Q: The target is a FabA/FabZ beta-hydroxyacyl-(acyl-carrier-protein) dehydratase from Sporocytophaga, possibly just one domain: MLQEKNFYKVQAVEPVTEGSLKVRVELNEKHKIFEGHFPGNPVVPGVCMVQMIKEMLSSVLEKELTLVTGDNLKFMNIVNPEVNKFLDFDINYKQLEDSVIKVNNTIFFEDKVFFKFSGTFK

The starting design is a 94-residue minibinder: EEEFDFSFDFNSDDTDKIFDAILDAFLNYAEDAEKSFEDLLKDVARRLKSFSNDDVSDEDLAKLFLAFISSGYKDDSEDRTRIQELFLKAFLNQ

Here is the predicted structure of the unmutated complex.
Amino acid sequence: MLQEKNFYKVQAVEPVTEGSLKVRVELNEKHKIFEGHFPGNPVVPGVCMVQMIKEMLSSVLEKELTLVTGDNLKFMNIVNPEVNKFLDFDINYKQLEDSVIKVNNTIFFEDKVFFKFSGTFK
Amino acid sequence: EEEFDFSFDFNSDDTDKIFDAILDAFLNYAEDAEKSFEDLLKDVARRLKSFSNDDVSDEDLAKLFLAFISSGYKDDSEDRTRIQELFLKAFLNQ
């Protein structure tokens, strides 16, 4: 898990309603992933953003999850952890048939949106 | 306000395994002080090539990796462009 590898820390979790979750994280801008991605201009990789969403859902549902589909991924703004150390996740999820969980997520901070994800886990 | 609108989907019987392979490569890179980022790119290329078949082509796998490593289709960094070129070369030469 990225959290276990000190990629980010959860600062706050707020369950809004059933199927809605808000999480604030603090990124570790000194993580070795950012040394190579990219030298002099650290950027959170798309795979890490999806993995953080997966880890947050797994924690709330108390269940190991696997990615079933990535239906839509929108990269709205680059996340540089040296500039945007804190991120907010607005996660909406719904359990469907066969234990499939549909997810819609926005990653943002204050009034800037960085990433939108739509997909399924089980 | 500026935005990078880069949309894609990937739906495969191996979606989870492909996603995990990319993530595992990043984590192995992060935990091994002797690995360079070029070593990471070669590791990802090698891992993703193992999923190549008629349903999931080499080109599809390269596009998936570039989507997961890229932060959008707008690329204004020579270093990022060079890294993408190195990955594509390593991947297509596997």

Where do they meet?

A: The binder's first strand runs along target L73 and F75. Its first helix covers a largely hydrophobic patch around target V47, V50 and L67, flanked by lysines, while its third helix meets target G46 and V47. All structures and outcomes here are model predictions, untested by experiment. Each variant is compared with the reference, the best design so far.

Q: What does N28E do to the binder?

A: It ranks about the same and is not kept. Neither side chain at this first-helix position makes steady contact with the target.

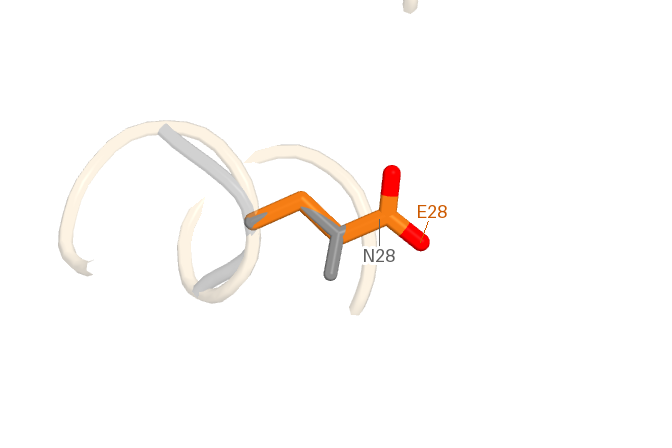
N28E, with no target residue close enough to draw; close-ups show old side chains gray, new ones orange and target residues blue. The close-ups each come from a single predicted structure, whose polar contacts are dashed; the text goes by what most predictions agree on, which may be fewer bonds.

Q: And I22V, in the same helix?

A: The variant scores level with the reference, which stays. Both side chains rest on target V47, so the extra carbon seems dispensable.

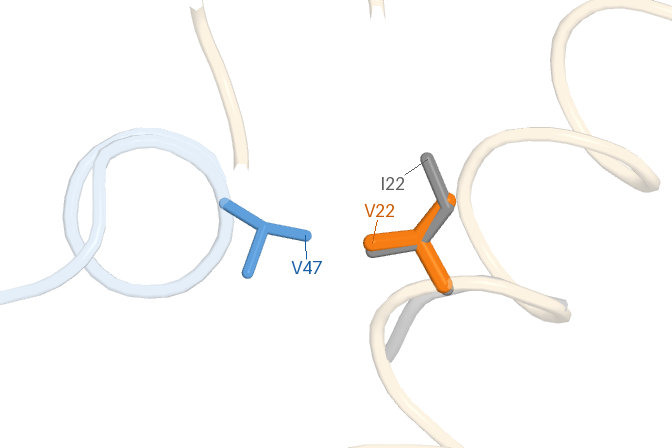
I22V beside target V47.

Q: What about A33M?

A: Again there is no real change, and it is dropped. Alanine and methionine alike only graze target K32 from this loop.

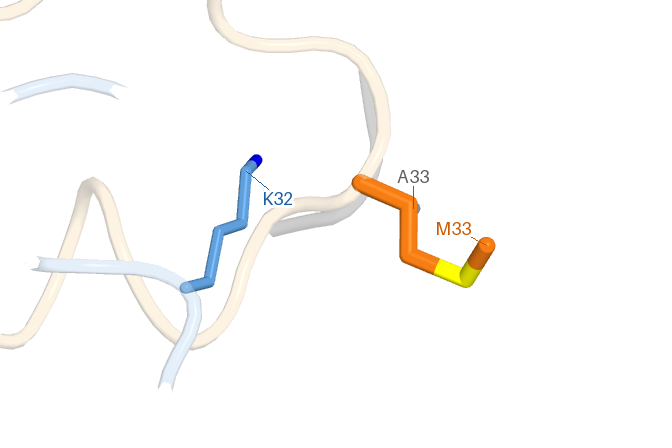
A33M beside target K32.

Q: How does F68M fare?

A: It is predicted to bind more tightly and becomes the reference. This third-helix residue keeps its backbone hydrogen bonds to target G46 and V47, and still leans on V47. Elsewhere, binder D16 gains a salt bridge to target K54, and binder S71 bonds to the target V44 backbone. Flexible methionine may let the binder settle better than a rigid ring does.

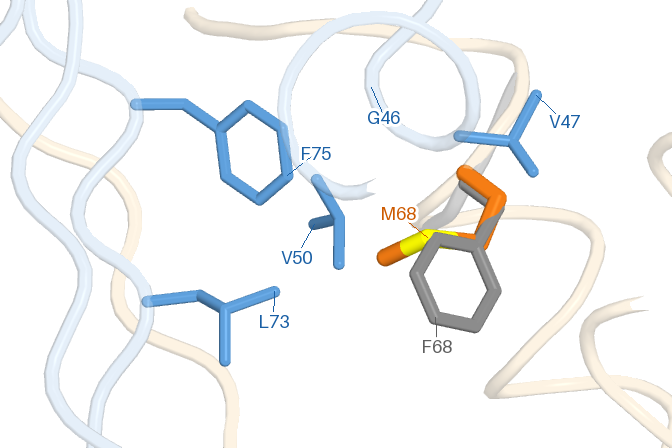
F68M among target G46, V47, V50, L73 and F75.

Q: Next, E3Q/F6M/M68I?

A: This scores below the reference. On the strand, Q3 keeps the contact with target M76, and M6 adds packing against target L73 and F75. However, I68 loses the backbone bond to target V47. Its branched side chain may fit poorly, though the substitutions cannot be separated.

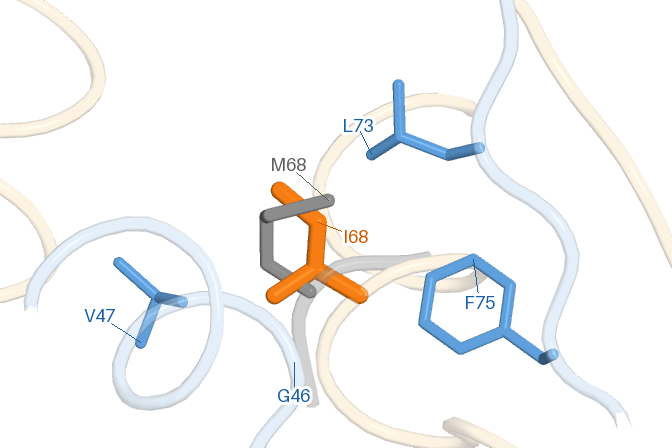
M68I near target G46, V47, L73 and F75.

Q: And E1R/S7K/F8M?

A: A weaker binder is expected. R1 only brushes the target and K7 meets target D71, but M8 loses the ring's contact with target T69. Binder D16 also loses its salt bridge and its bond to the target L67 backbone, which may contribute.

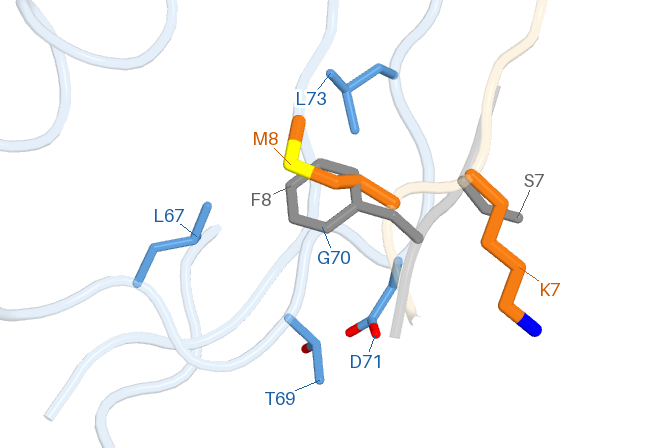
F8M and S7K with target L67, T69, G70, D71 and L73.

Q: What happens with F6E/D16L/I83V?

A: It ranks worse, and the pose shifts. E6 loses the backbone bond to target L73, while V83 still touches target F38. L16 lies against target L67 and V68, but a hydrocarbon side chain cannot replace aspartate's bonds to target K54 and the L67 backbone.

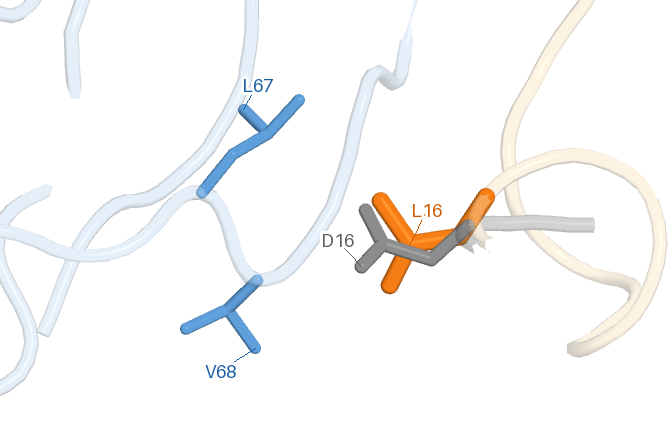
D16L near target L67 and V68, with the old binder overlaid on the new pose.

Q: Then D20H/D24T/S71I?

A: It scores above the reference and replaces it. In the first helix, H20 trades a salt bridge with target K54 for contact with target M1, which position 24 still only skims. In a loop, I71 gives up serine's bonds to the target V44 and G46 backbone and has no steady partner. These contacts do not explain the gain.

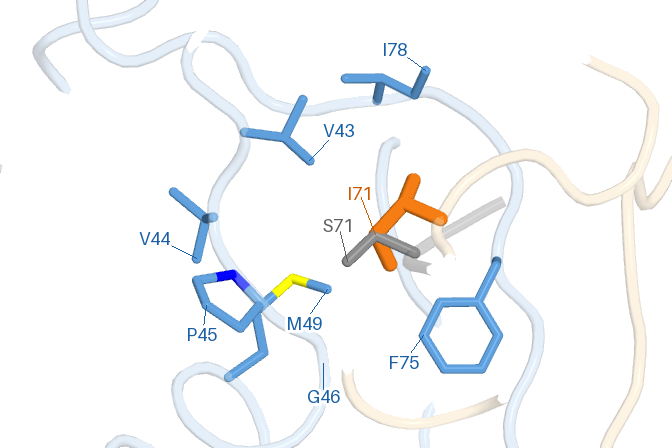
S71I near target V43, V44, P45, G46 and F75.

Q: What of F4I/E31R/I69V?

A: Predicted binding is far weaker. I4 leaves target F75 for M76 and I78, and binder F8 loses its backbone bond to target G70, suggesting disturbed strand pairing. R31 turns a salt bridge with target K5 into a meeting of like charges. V69 keeps its backbone bond to target H37 but loses the packing.

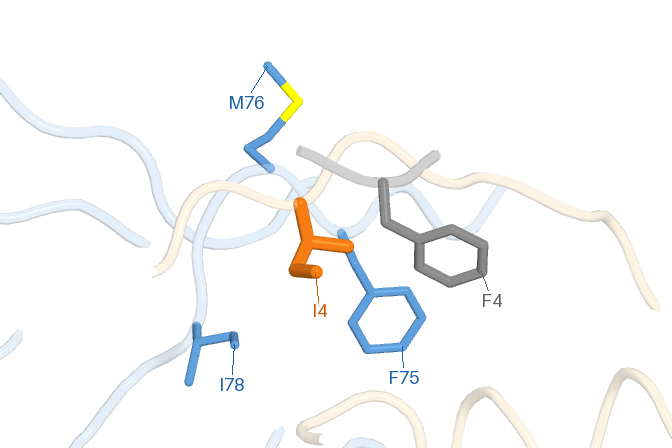
F4I near target F75, M76 and I78, with the old binder overlaid on the new pose.

Q: And F8W/L23Y/A33G?

A: It ranks far worse. W8 loses target T69 and L73. Y23 bonds to the target L2 backbone but leaves target M1 and V47, while G33 remains peripheral. The larger rings may fit this hydrophobic surface badly.

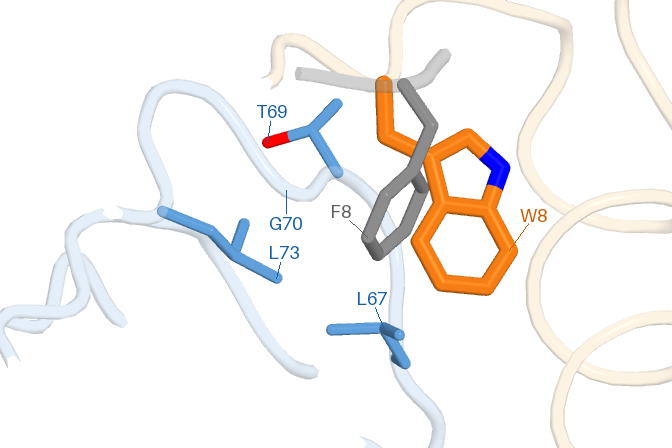
F8W with target L67, T69, G70 and L73.

Q: How about F6L/D16V/R80A?

A: This falls far below the reference, with a shifted pose. Position 6 now pairs with target F75 instead of L73, and binder F8 takes over L73, so the strand appears to slip two residues. V16 loses aspartate's polar bonds, and A80 loses arginine's faint contacts around target F38.

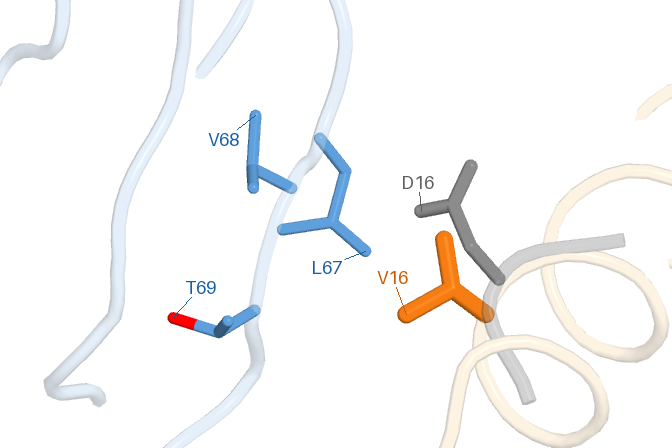
D16V near target L67, V68 and T69, with the old binder overlaid on the new pose.

Q: What does F8M/S12N/R80M give?

A: It is expected to be a much weaker binder. M8 retains only target L73, losing L67, T69 and the G70 backbone bond. N12 grazes target V68 and M80 settles against target F38, apparently without compensating.

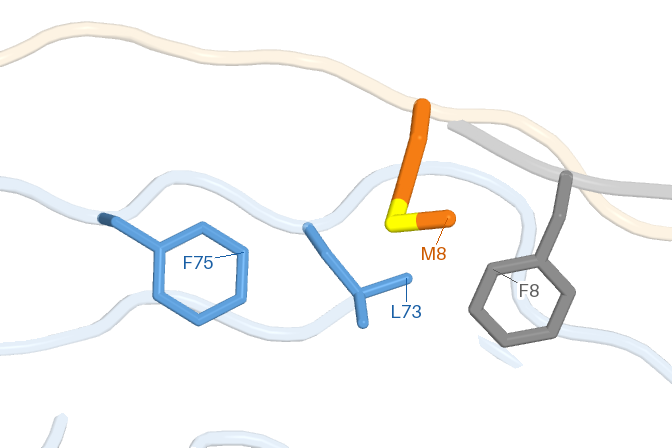
F8M near target L73 and F75, with the old binder overlaid on the new pose.

Q: And F8K/F19W/L23W?

A: It scores far lower, and no reliable pose emerges. The original residues cover target V47, V50, L67 and L73. A charge and two bulky rings plausibly disrupt that patch, but there are no new contacts to interpret.

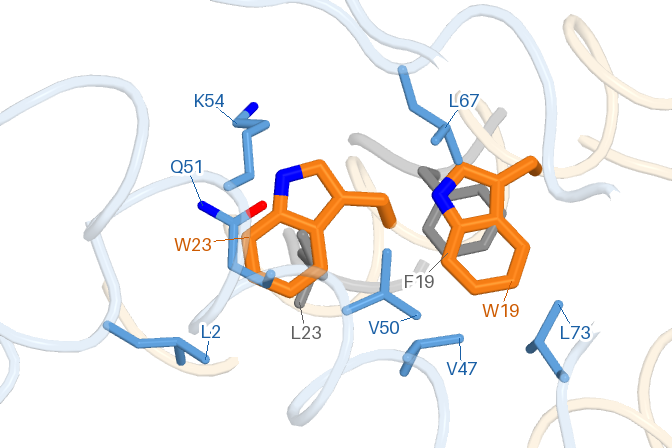
F19W and L23W with target L2, V47, V50, Q51, K54, L67 and L73.

Q: What about F8Y/A33D/M68L?

A: The variant ranks worse. D33 gains a salt bridge to target K32, and L68 preserves methionine's contacts. Y8 holds target G70 but loses L67, T69 and L73, perhaps because its hydroxyl is unwelcome among nonpolar groups.

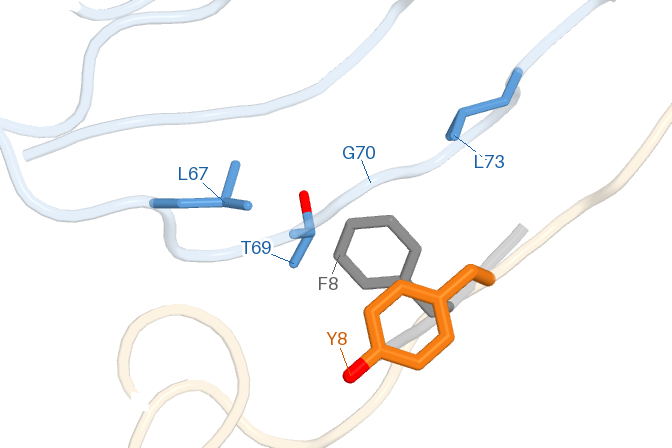
F8Y with target L67, T69, G70 and L73.

Q: And S12D alone?

A: It is predicted to bind more weakly. This loop position, previously without a steady partner, forms a salt bridge with target K122. The contacts leave the drop unexplained, but an added charge pair is no guarantee of improvement.

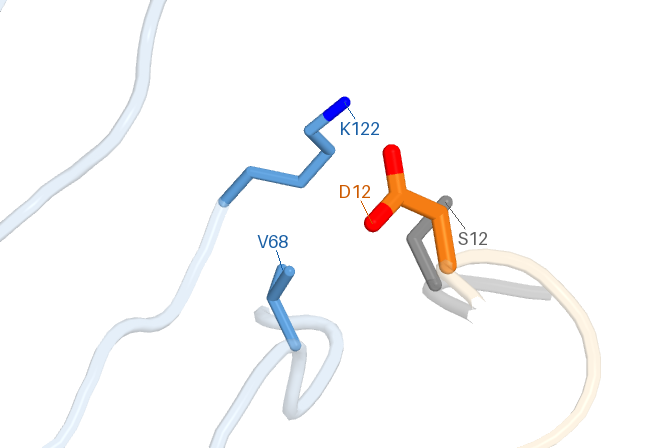
S12D near target V68 and K122.

Q: How does E2P/F6Y/L86T do?

A: It ranks better and becomes the reference. P2 keeps target K74 and adds M76. Y6 retains the backbone bond to target L73, and position 86 stays off the interface. Proline might steady the start of the strand, but no substitution can be credited alone.

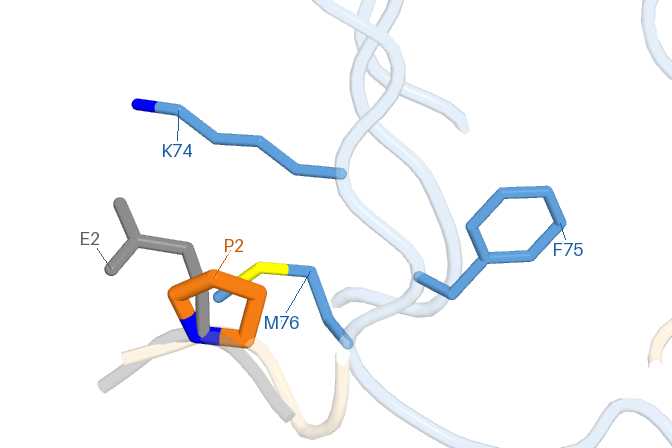
E2P with target K74, F75 and M76.

Q: What about F4L/Y29L/G72L?

A: It scores far below the reference, and the pose moves. L4 pairs with target M76 instead of F75, with binder Y6 and F8 also slipping along the target strand. L29 loses the hydrogen bond to the target G36 backbone. Position 72 still has no steady contact.

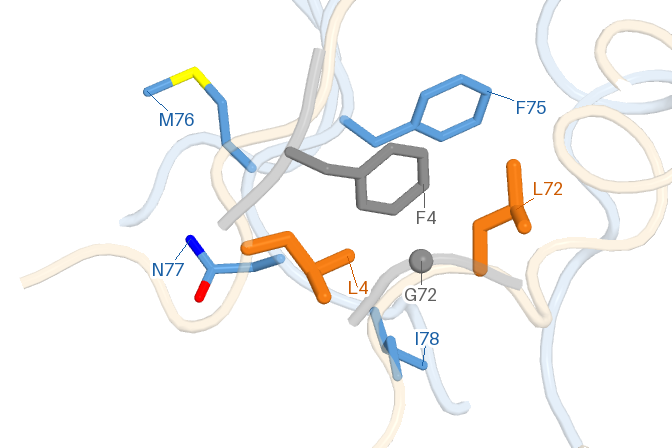
F4L and G72L with target F75, M76, N77 and I78, the old binder overlaid on the new pose.

Q: And Y29L by itself?

A: Much weaker binding is predicted. Leucine touches target G36 but lacks the hydroxyl to bond with its backbone. This substitution suffices for a large drop, suggesting that the bond anchors this end of the first helix.

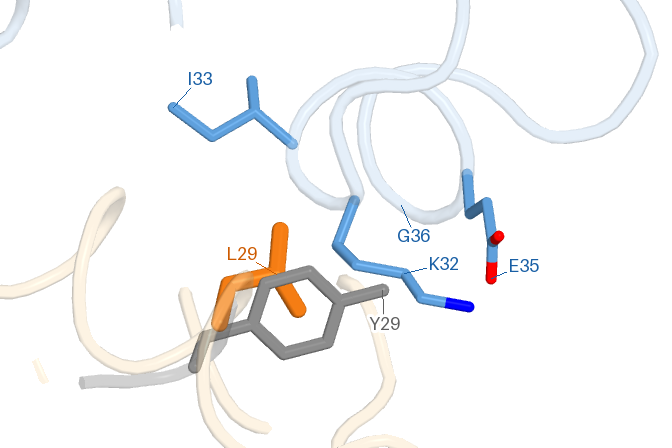
Y29L near target K32, I33, E35 and G36.

Q: Which design comes out best?

A: The one carrying E2P/F6Y/D20H/D24T/F68M/S71I/L86T ranks far better than the start, with a confidently predicted interface: EPEFDYSFDFNSDDTDKIFHAILTAFLNYAEDAEKSFEDLLKDVARRLKSFSNDDVSDEDLAKLFLAMISIGYKDDSEDRTRIQETFLKAFLNQ

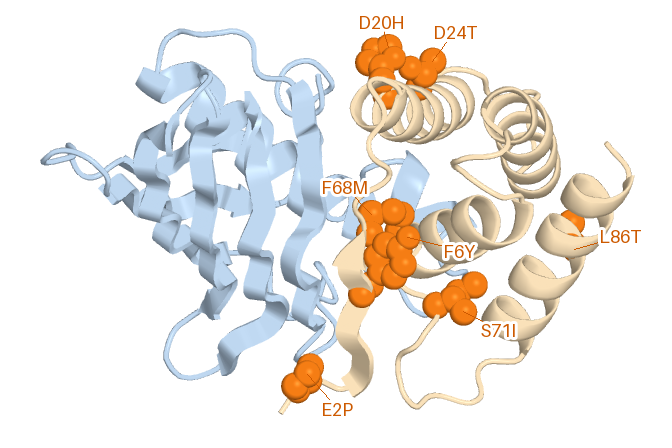
The final complex, with the target pale blue, the binder pale orange and side chains that differ from the start as orange spheres.

Q: So what does this target want from a binder?

A: The predictions favor a strand paired with target G70, L73 and F75, with phenylalanine at binder positions 4 and 8 and an aromatic at 6. They favor hydrophobic binder F19, L23 and F26 over the patch around target V47, with polar anchors alongside: binder D16 to target K54 and L67, binder Y29 to target G36, and binder E31 to target K5. At binder position 68, methionine is preferred to phenylalanine.

They disfavor leucine at binder position 29 and aspartate at 12, each tested alone. On less certain evidence from combined substitutions, they also disfavor replacing binder F4, F8 or D16, enlarging F19 or L23, and placing a positive charge beside target K5.